Designing a nanobody against a Roseateles SCP domain-containing protein

The target is an SCP domain-containing protein from Roseateles, possibly one domain of it: MRSPMKRPHFFFSRARSAWRLLGRWSLVLPMAGLGLALAQAAEAGAAKSCPSEAELRAELARLNAFRALPQSCGAHRLPAAPALRWDARLEASALAFASELSHGDQISHRGLKGSSLRQRFHQSGYVMRRAGENLAAGQESLDEVLATWTLSASHCENLMQAEFIDAGLACVVGPGRYDRYWVLHLGRPVEP

The starting binder is a nanobody (VHH): EVQLVESGGGVVQPGGSLRLSCAASGFVFRLVEMYWYRQAAGIERELIASIDTGGSAEYVDSVKGRFTISRDNSENTMYLQMNSLRAEDTGLYYCAADLIRPDLGQITSYWGQGTLVTVSS

In silico complex, binder last:
């Protein structure tokens, strides 16, 4: 017969076609009459939160530990690279772009309105000699994000680029189908 | 090797005009978006104008209507025509070009040495 448990199919999930779910948990669902999912998102989407700003800044130490040793990025053997320092301008640019990507449900180095990486750095006040950007979506933790980037040759090469001396990292929970959108901005200023 | 060489700076009276040039070599000029920045003493460089590969230009508000960026792809040269100059336009003027690796999410910016513009008042 009928074994399956019926759940309100109004889970506010992720993608556009799935809007943001969230109302998963029974105790809360019947109380809110549904429409709120989002306000209560803290809840249903409890598992869908980003690390705090302090945790994101602290992750730089892990990235720097990775950079401190020679690495193989795909077939390319790369030497150790200098430590990165946290840069508030790159943090701001990463956050703005992560928010944009989450609302547009898209993963691309080109912004939804056509912005380039240079334009995004410029908007934060970062005058670059070199810029880099790693993107991720769907990963649930900093560990997963770093693992994903280190296993991808192109992302790994960005992590190991010795010219970068500044970094900013952001994570945004938003309405896109991946829930969490991660942006790492890497830079070398024209005048360090 | 990529090189950008600015020229045309000098001393000018307020209300005067100057035309800056940026000679480029070492890359396919017509395929690269170009930029002018300026740097006043004690301040970080600020973008003032850009021109894309199709010749479309953008300006910051402080120079809009007074400055005109242009490019000559046959001569691998970008220009900045500066009219109605003011004391606050004094500074070093740099041209810049980006080489982009879109598959990797990287940009390398190349810069000239700068040409000095002094508006004496």
């Amino acid at each position: 017969m009928r074994s399956p448990m019926k759940r309100p199919h109004f889970f506010f999930s992720r993608a556009r076609s799935a809007w943001r779910l969230l109302g998963r948990w029974s105790l809360v669902l019947p109380m809110a009459g549904l429409g709120l999912a989002l306000a209560q998102a803290a809840e249903a989407g409890a598992a869908k939160s980003c690390p705090s700003e302090a945790e994101l800044r602290a992750e730089l130490a892990r990235l720097n530990a990775f950079r401190a040793l020679p690495q193989s990025c795909g077939a390319h053997r790369l030497p150790a690279a200098p430590a990165l320092r946290w840069d508030a301008r790159l943090e701001a640019s990463a956050l703005a772009f992560a928010s944009e990507l989450s609302h547009g449900d898209q993963i691309s180095h080109r912004g939804l309105k056509g912005s380039s990486l240079r334009q995004r750095f410029h908007q934060s006040g970062y005058v670059m000699r070199r810029a880099g950007e790693n993107l991720a979506a769907g990963q649930e933790s900093l560990d997963e994000v770093l693992a994903t980037w280190t296993l991808s040759a192109s992302h790994c090469e960005n992590l190991m680029q010795a010219e970068f001396i500044d970094a900013g990292l952001a994570c945004v929970v938003g309405p896109g189908r991946y829930d969490r959108y991660w942006v790492l901005h890497l830079g070398r200023p024209v005048e360090p | 090797e990529v090189q950008l060489v600015e020229s045309g700076g000098g001393v000018v009276q307020p209300g005067g005009s100057l035309r800056l040039s940026c000679a480029a070599s070492g890359f396919v000029f017509r395929l690269v978006e170009m930029y002018w920045y300026r740097q006043a003493a004690g301040i970080e460089r600020e973008l003032i104008a850009s021109i894309d590969t199709g010749g479309s230009a953008e300006y910051v508000d402080s120079v809009k209507g007074r400055f005109t960026i242009s490019r000559d792809n046959s001569e691998n040269t970008m220009y900045l025509q500066m009219n109605s100059l003011r004391a606050e336009d004094t500074g070093l003027y740099y041209c810049a070009a980006d080489l982009i690796r879109p598959d990797l999410g990287q940009i390398t910016s190349y810069w000239g040495q700068g040409t000095l513009v002094t508006v004496s008042s």

The target site includes a strand from Arg129 to Glu133, helix residues Leu117, Arg118, His122 and Asn158, and loop residues such as His109, Arg110, Met128 and Phe164. Numbering is sequential along each chain, not an antibody scheme. Every structure and binding effect here is computed rather than measured.

Problem: What does Ile107Asp + Thr108Glu + Ser109Tyr do in CDR3, the nanobody's third binding loop?

Solution: It is predicted to impair binding. Neither this variant nor the start is placed reliably on the target, so contacts cannot say why. The start remains the current lead.

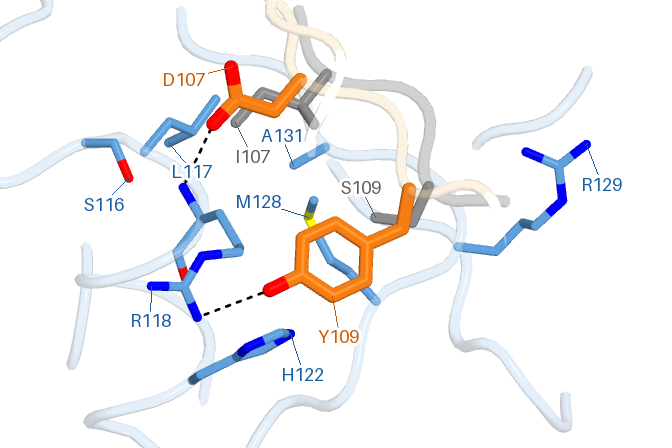
Ile107Asp and Ser109Tyr near target Leu117, Arg118 and Met128, with old side chains gray, new ones orange and target residues blue. Throughout, dashed lines are the polar contacts of just the one model drawn; the description keeps to bonds found in a majority of the models.

Problem: How does Glu33His + Leu104Glu + Ser109Ala, spanning CDR1 and CDR3, fare?

Solution: The design is more likely to bind, by the model, and becomes the current lead. A defined pose emerges, with Glu104 resting against target His109 and forming a salt bridge to target Arg110. Ala109 lies against target Met128 and Arg129, hydrogen bonding backbone to backbone with the latter. His33 makes no lasting contact, though no substitution can be credited alone.

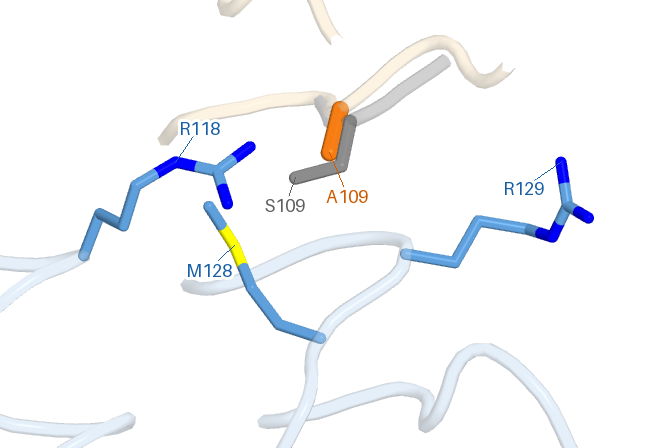
Ser109Ala with target Arg118, Met128 and Arg129.

Problem: What follows from Gln106Asp in CDR3?

Solution: Binding is predicted to be greatly impaired. Gln106 hydrogen bonds to target Arg130 and Asn158 and leans on target Phe164. With the shorter, charged aspartate, no reliable pose remains.

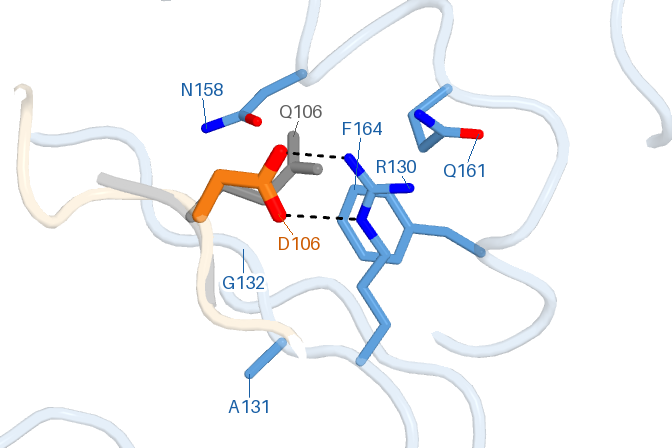
Gln106Asp with target Arg130, Asn158 and Phe164.

Problem: What happens when Gly105Ser adds a side chain next door?

Solution: It is predicted to improve binding and is kept. Serine preserves glycine's backbone pairing with target Glu133, still hydrogen bonds to target Asn158, and adds contact with target His109. Binder Gln106 also settles against that asparagine. A small side chain seems to fill spare room.

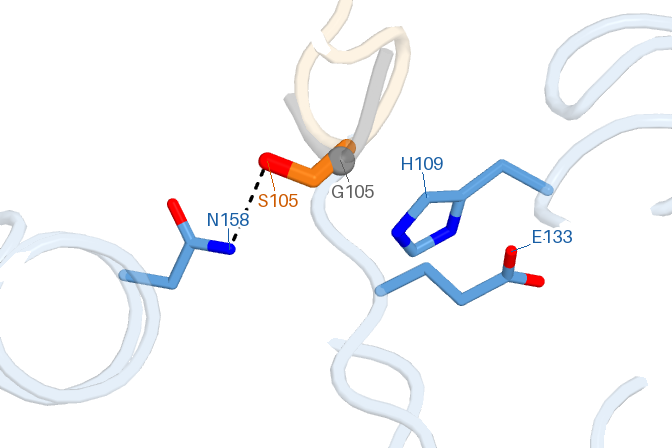
Gly105Ser with target His109, Glu133 and Asn158.

Problem: What is the effect of Asp52Ile + Ser105Tyr + Thr108Lys?

Solution: By the model, this variant is far less likely to bind. Its placement becomes uncertain, including the Ser105 contacts and Thr108's hydrogen bond to target Arg130. Tyrosine may be too bulky, and lysine may repel the arginine. Asp52, in CDR2, has no stable contact to lose.

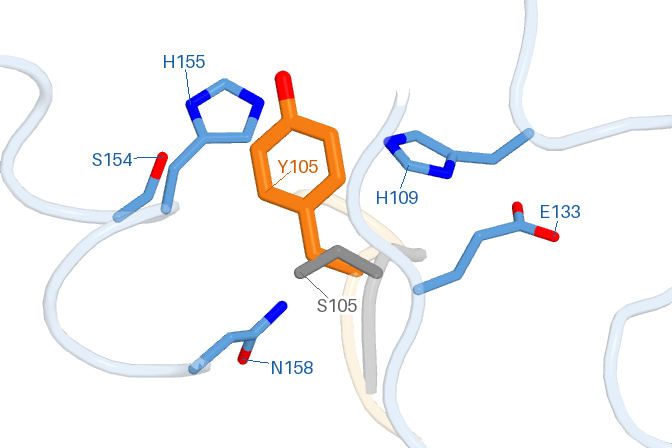
Ser105Tyr with target His109, Glu133 and Asn158.

Problem: What does Ser105Ile do alone?

Solution: It is predicted to impair binding severely, leaving no dependable pose. Since glycine and serine both fit, branched isoleucine probably crowds the backbone pairing with target Glu133.

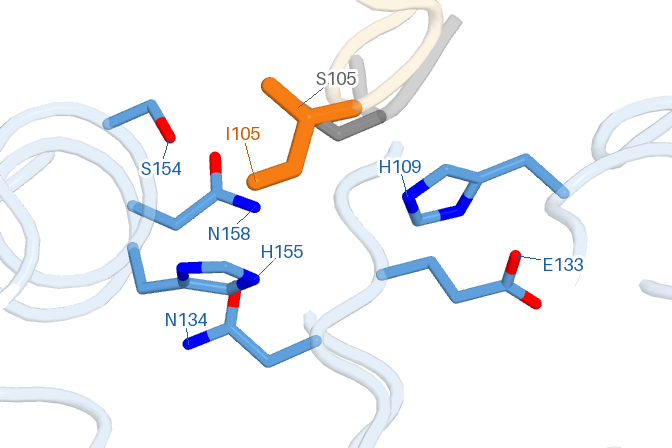
Ser105Ile with target His109, Glu133 and Asn158.

Problem: How does Thr53Met + Glu58Trp + Glu104Leu compare with the current lead?

Solution: Predicted binding is about unchanged, and the lead stays. CDR2 positions 53 and 58 make no lasting contact either way. Glu104 only grazes target His109, Arg110 and Leu117 in this lead, so leucine lying against the histidine may be an even trade.

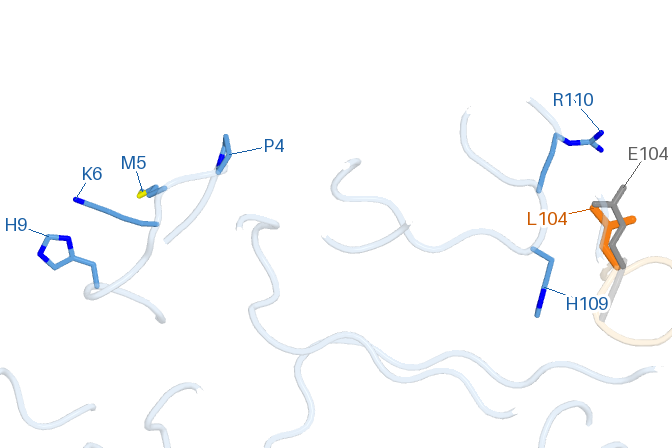
Glu104Leu with target His109 and Arg110.

Problem: What comes of Ala96Tyr at the base of CDR3?

Solution: The design is about as likely to bind, by the model, and is not adopted. Tyrosine lies against target Arg118, which alanine hardly reaches. However, binder Tyr37 loses its hydrogen bond to that arginine, binder Asp98 its packing there, and binder Glu44 its salt bridge to target Arg89, perhaps cancelling the gain.

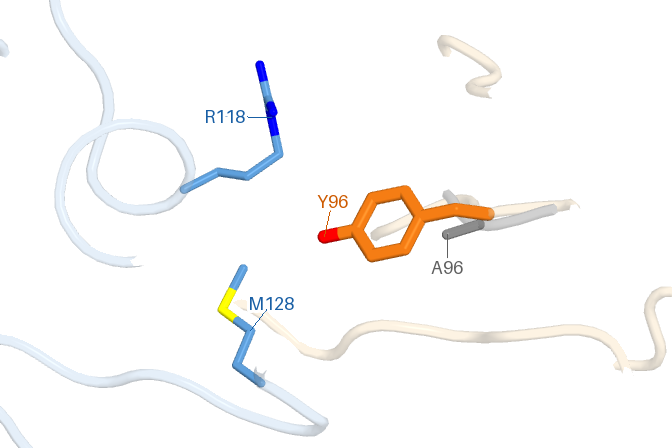
Ala96Tyr with target Arg118 and Met128.

Problem: What happens with Arg101Thr in CDR3?

Solution: Predicted binding holds roughly level, so the lead stands. Threonine gives up a salt bridge to target Glu157 and a hydrogen bond to target Asn158, suggesting that these links contribute little overall.

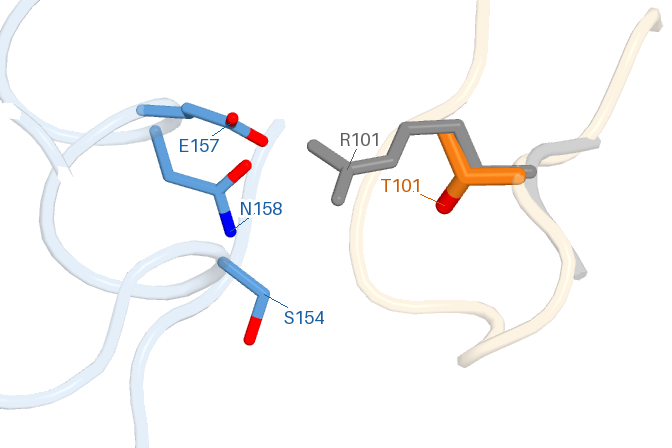
Arg101Thr with target Ser154, Glu157 and Asn158.

Problem: How does CDR3 respond to Asp98Glu + Pro102Trp + Ile107Asp?

Solution: The combination is predicted to impair binding sharply, and the pose becomes unreliable. In the lead, Ile107 nestles among target Leu117, Arg118 and Met128 and pairs its backbone with target Ala131. Aspartate probably suits that largely greasy patch poorly. Altering Asp98's salt bridge to target Arg118, or the noncontacting Pro102, may also matter.

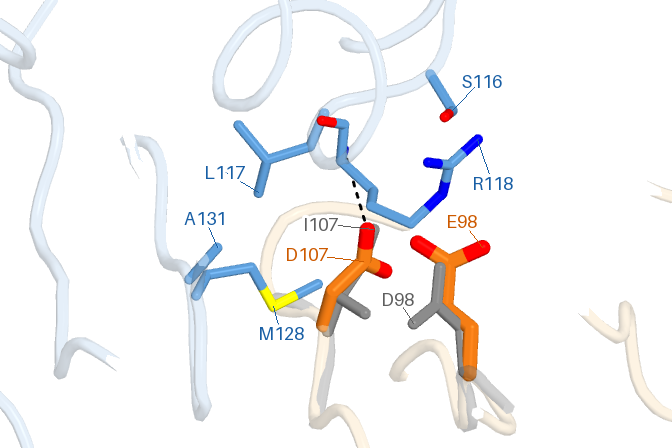
Ile107Asp and Asp98Glu with target Leu117, Arg118 and Met128.

Problem: What does Ala96Tyr + Leu99Lys + Ile100Asp do in the same loop?

Solution: It is predicted to improve binding, and all three carry forward. Tyr96 again meets target Arg118 at the expense of Asp98's packing, while positions 99 and 100 hold no steady contact before or after. Ala96Tyr alone is neutral, so the polar pair appears to contribute, though contacts do not show how.

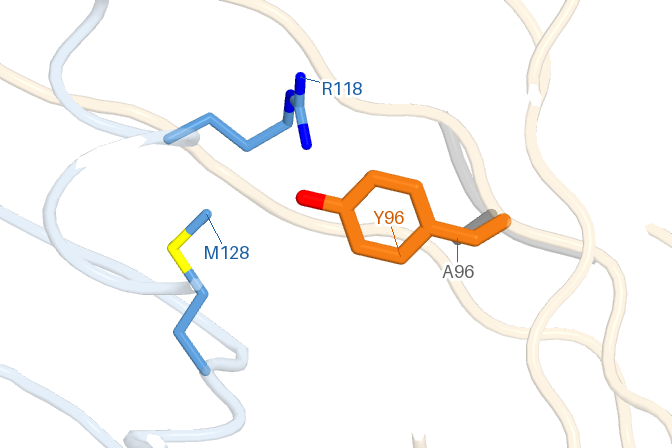
Ala96Tyr beside target Arg118 and Met128.

Problem: What if Asp98Asn + Glu104Gln turns two acids into amides?

Solution: By the model, binding is about equally likely, and the lead is retained. Their respective salt bridges to target Arg118 and Arg110 fade to glancing contacts, so these charges seem dispensable.

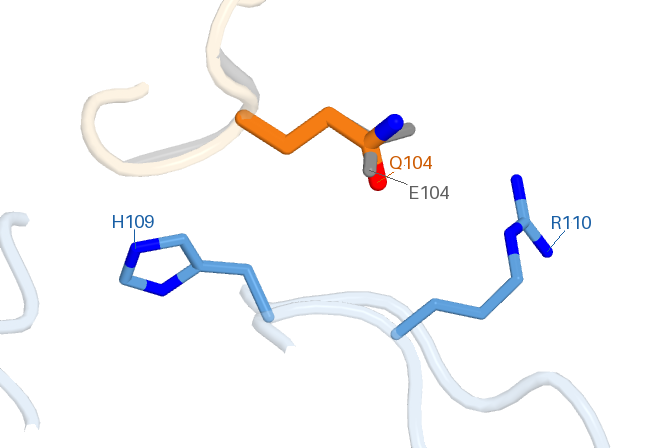
Glu104Gln with target His109 and Arg110.

Problem: How does the trial of Tyr96Asn + Arg101Lys + Thr108Asp turn out?

Solution: The variant is much less likely to bind, by the model, and has no trustworthy pose. It removes the ring against target Arg118, alters the partner of target Glu157, and puts an acid where threonine brushes target Arg129 and Arg130. Earlier designs tolerate other residues at 96 and 101, which casts suspicion on Asp108 without isolating it.

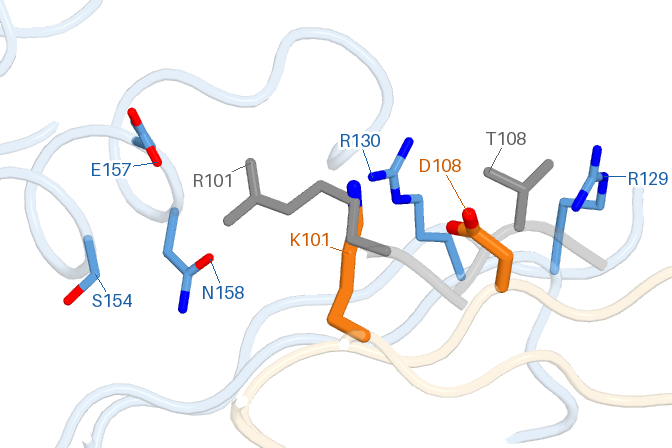
Thr108Asp and Arg101Lys with target Arg129, Arg130 and Glu157.

Problem: What is the effect of Pro102Gly within CDR3?

Solution: It is predicted to improve binding and joins the current lead. Neither residue steadily touches the target, but binder Tyr37 and Tyr96 gain contacts with target His122, while Gln106 loses its packing against target Asn158. Glycine's flexibility may let the nanobody seat differently.

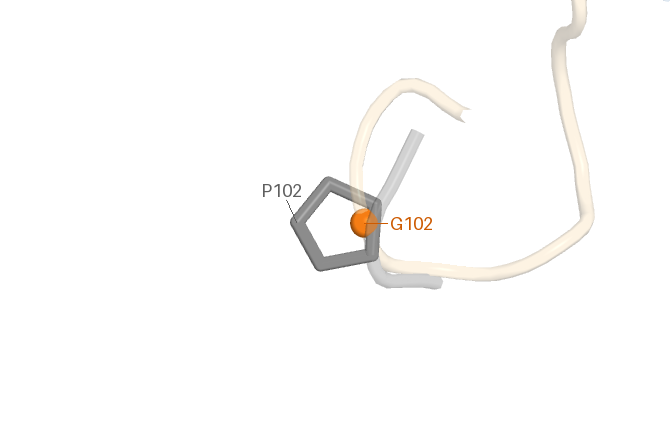
Pro102Gly, with no target residue near enough to draw.

Problem: What results from Glu104Gly + Gln106Phe + Ile107Gly?

Solution: Binding becomes far less likely, by the model, with no clear pose. The substitutions remove the acid that pairs with target Arg110, the amide that bonds to target Arg130, Asn158 and Gln161, and the hydrophobic side chain against target Leu117 and Met128. Their shares cannot be separated.

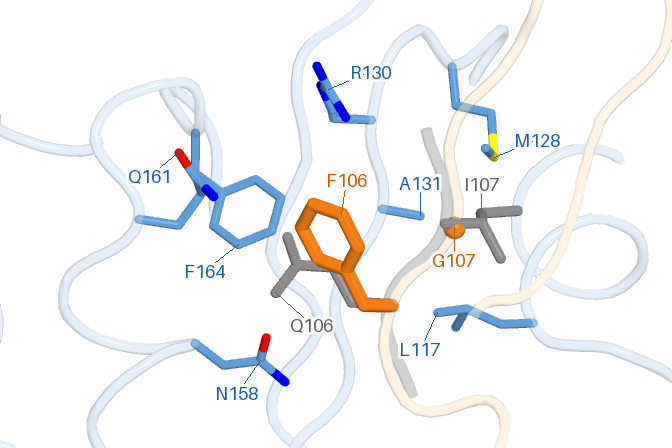
Gln106Phe and Ile107Gly with target Leu117, Met128, Arg130 and Phe164.

Problem: How does Glu104Lys + Gln106Asp fare?

Solution: It is predicted to impair binding greatly. Lys104 forfeits the salt bridge to target Arg110, and binder Tyr96 and Arg101 also lose contacts. Asp106 gains a salt bridge to target Arg130 but drops glutamine's other contacts. Both trials with Asp106 do badly, suggesting that complementary charge is not enough here.

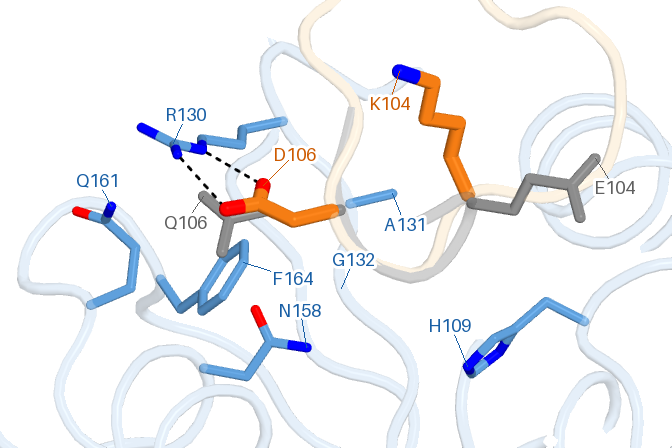
Gln106Asp and Glu104Lys with target His109, Arg130 and Asn158.

Problem: What does Val28Thr + Gln106Val do?

Solution: The design is more likely to bind, by the model, and both substitutions are kept. Position 28, in CDR1, has no stable contact either way. Val106 trades glutamine's hydrogen bonds for light touches on target residues including Leu117, Arg130 and Phe164. Binder Arg101 loses its bonds to target Ser154, Glu157 and Asn158, while its backbone bonds to target Arg110. Contacts do not readily explain the gain, though valine's preference for an extended backbone might.

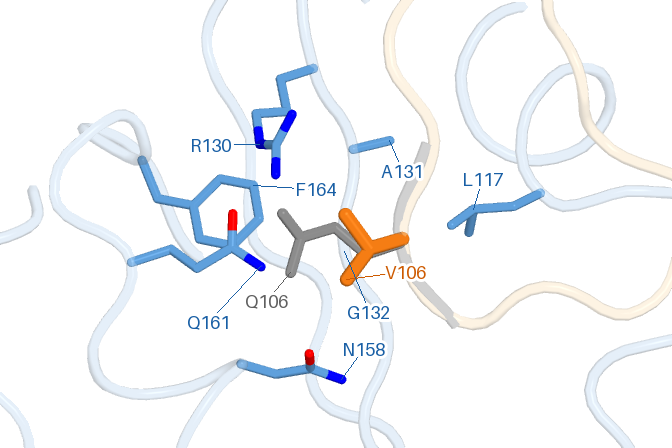
Gln106Val with target Leu117, Arg130, Asn158 and Phe164.

This design is the overall best, confidently placed and, by the model, far more likely to bind than the start: EVQLVESGGGVVQPGGSLRLSCAASGFTFRLVHMYWYRQAAGIERELIASIDTGGSAEYVDSVKGRFTISRDNSENTMYLQMNSLRAEDTGLYYCYADKDRGDESVITAYWGQGTLVTVSS

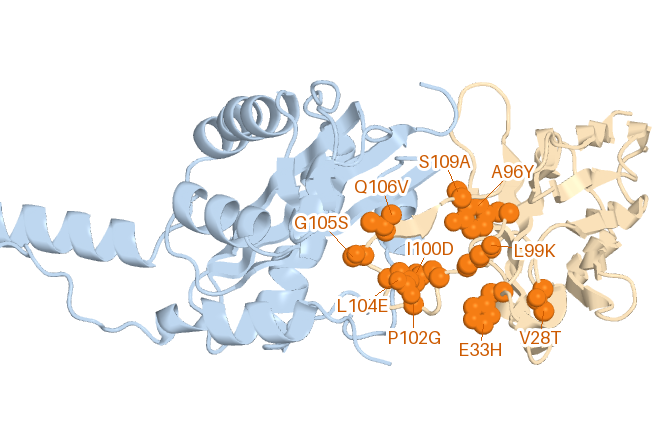
The final complex, with the target pale blue, the binder pale orange and side chains that differ from the start as orange spheres.

The predictions favor a CDR3 that runs along the target's strand, with binder positions 105, 107 and 109 bonding backbone to backbone with target Glu133, Ala131 and Arg129. They favor small, polar serine at 105, and the best design has valine at 106, hydrophobic isoleucine at 107, threonine at 108 and compact alanine at 109. Around this core, binder aromatics Tyr35, Tyr37, Tyr96 and Trp111 together cover target Arg118, His122, Val127 and Val190, while framework Arg45 pairs with target Glu191. Flexible glycine is preferred to proline at binder position 102.

The predictions argue against bulk at binder position 105, aspartate at 106 and, less certainly because those substitutions come in groups, charge at 107 or 108. Salt bridges from positions 98, 101 and 104 appear optional. Although the site is rich in arginine, the model seems to reward fit along the strand more than added negative charge.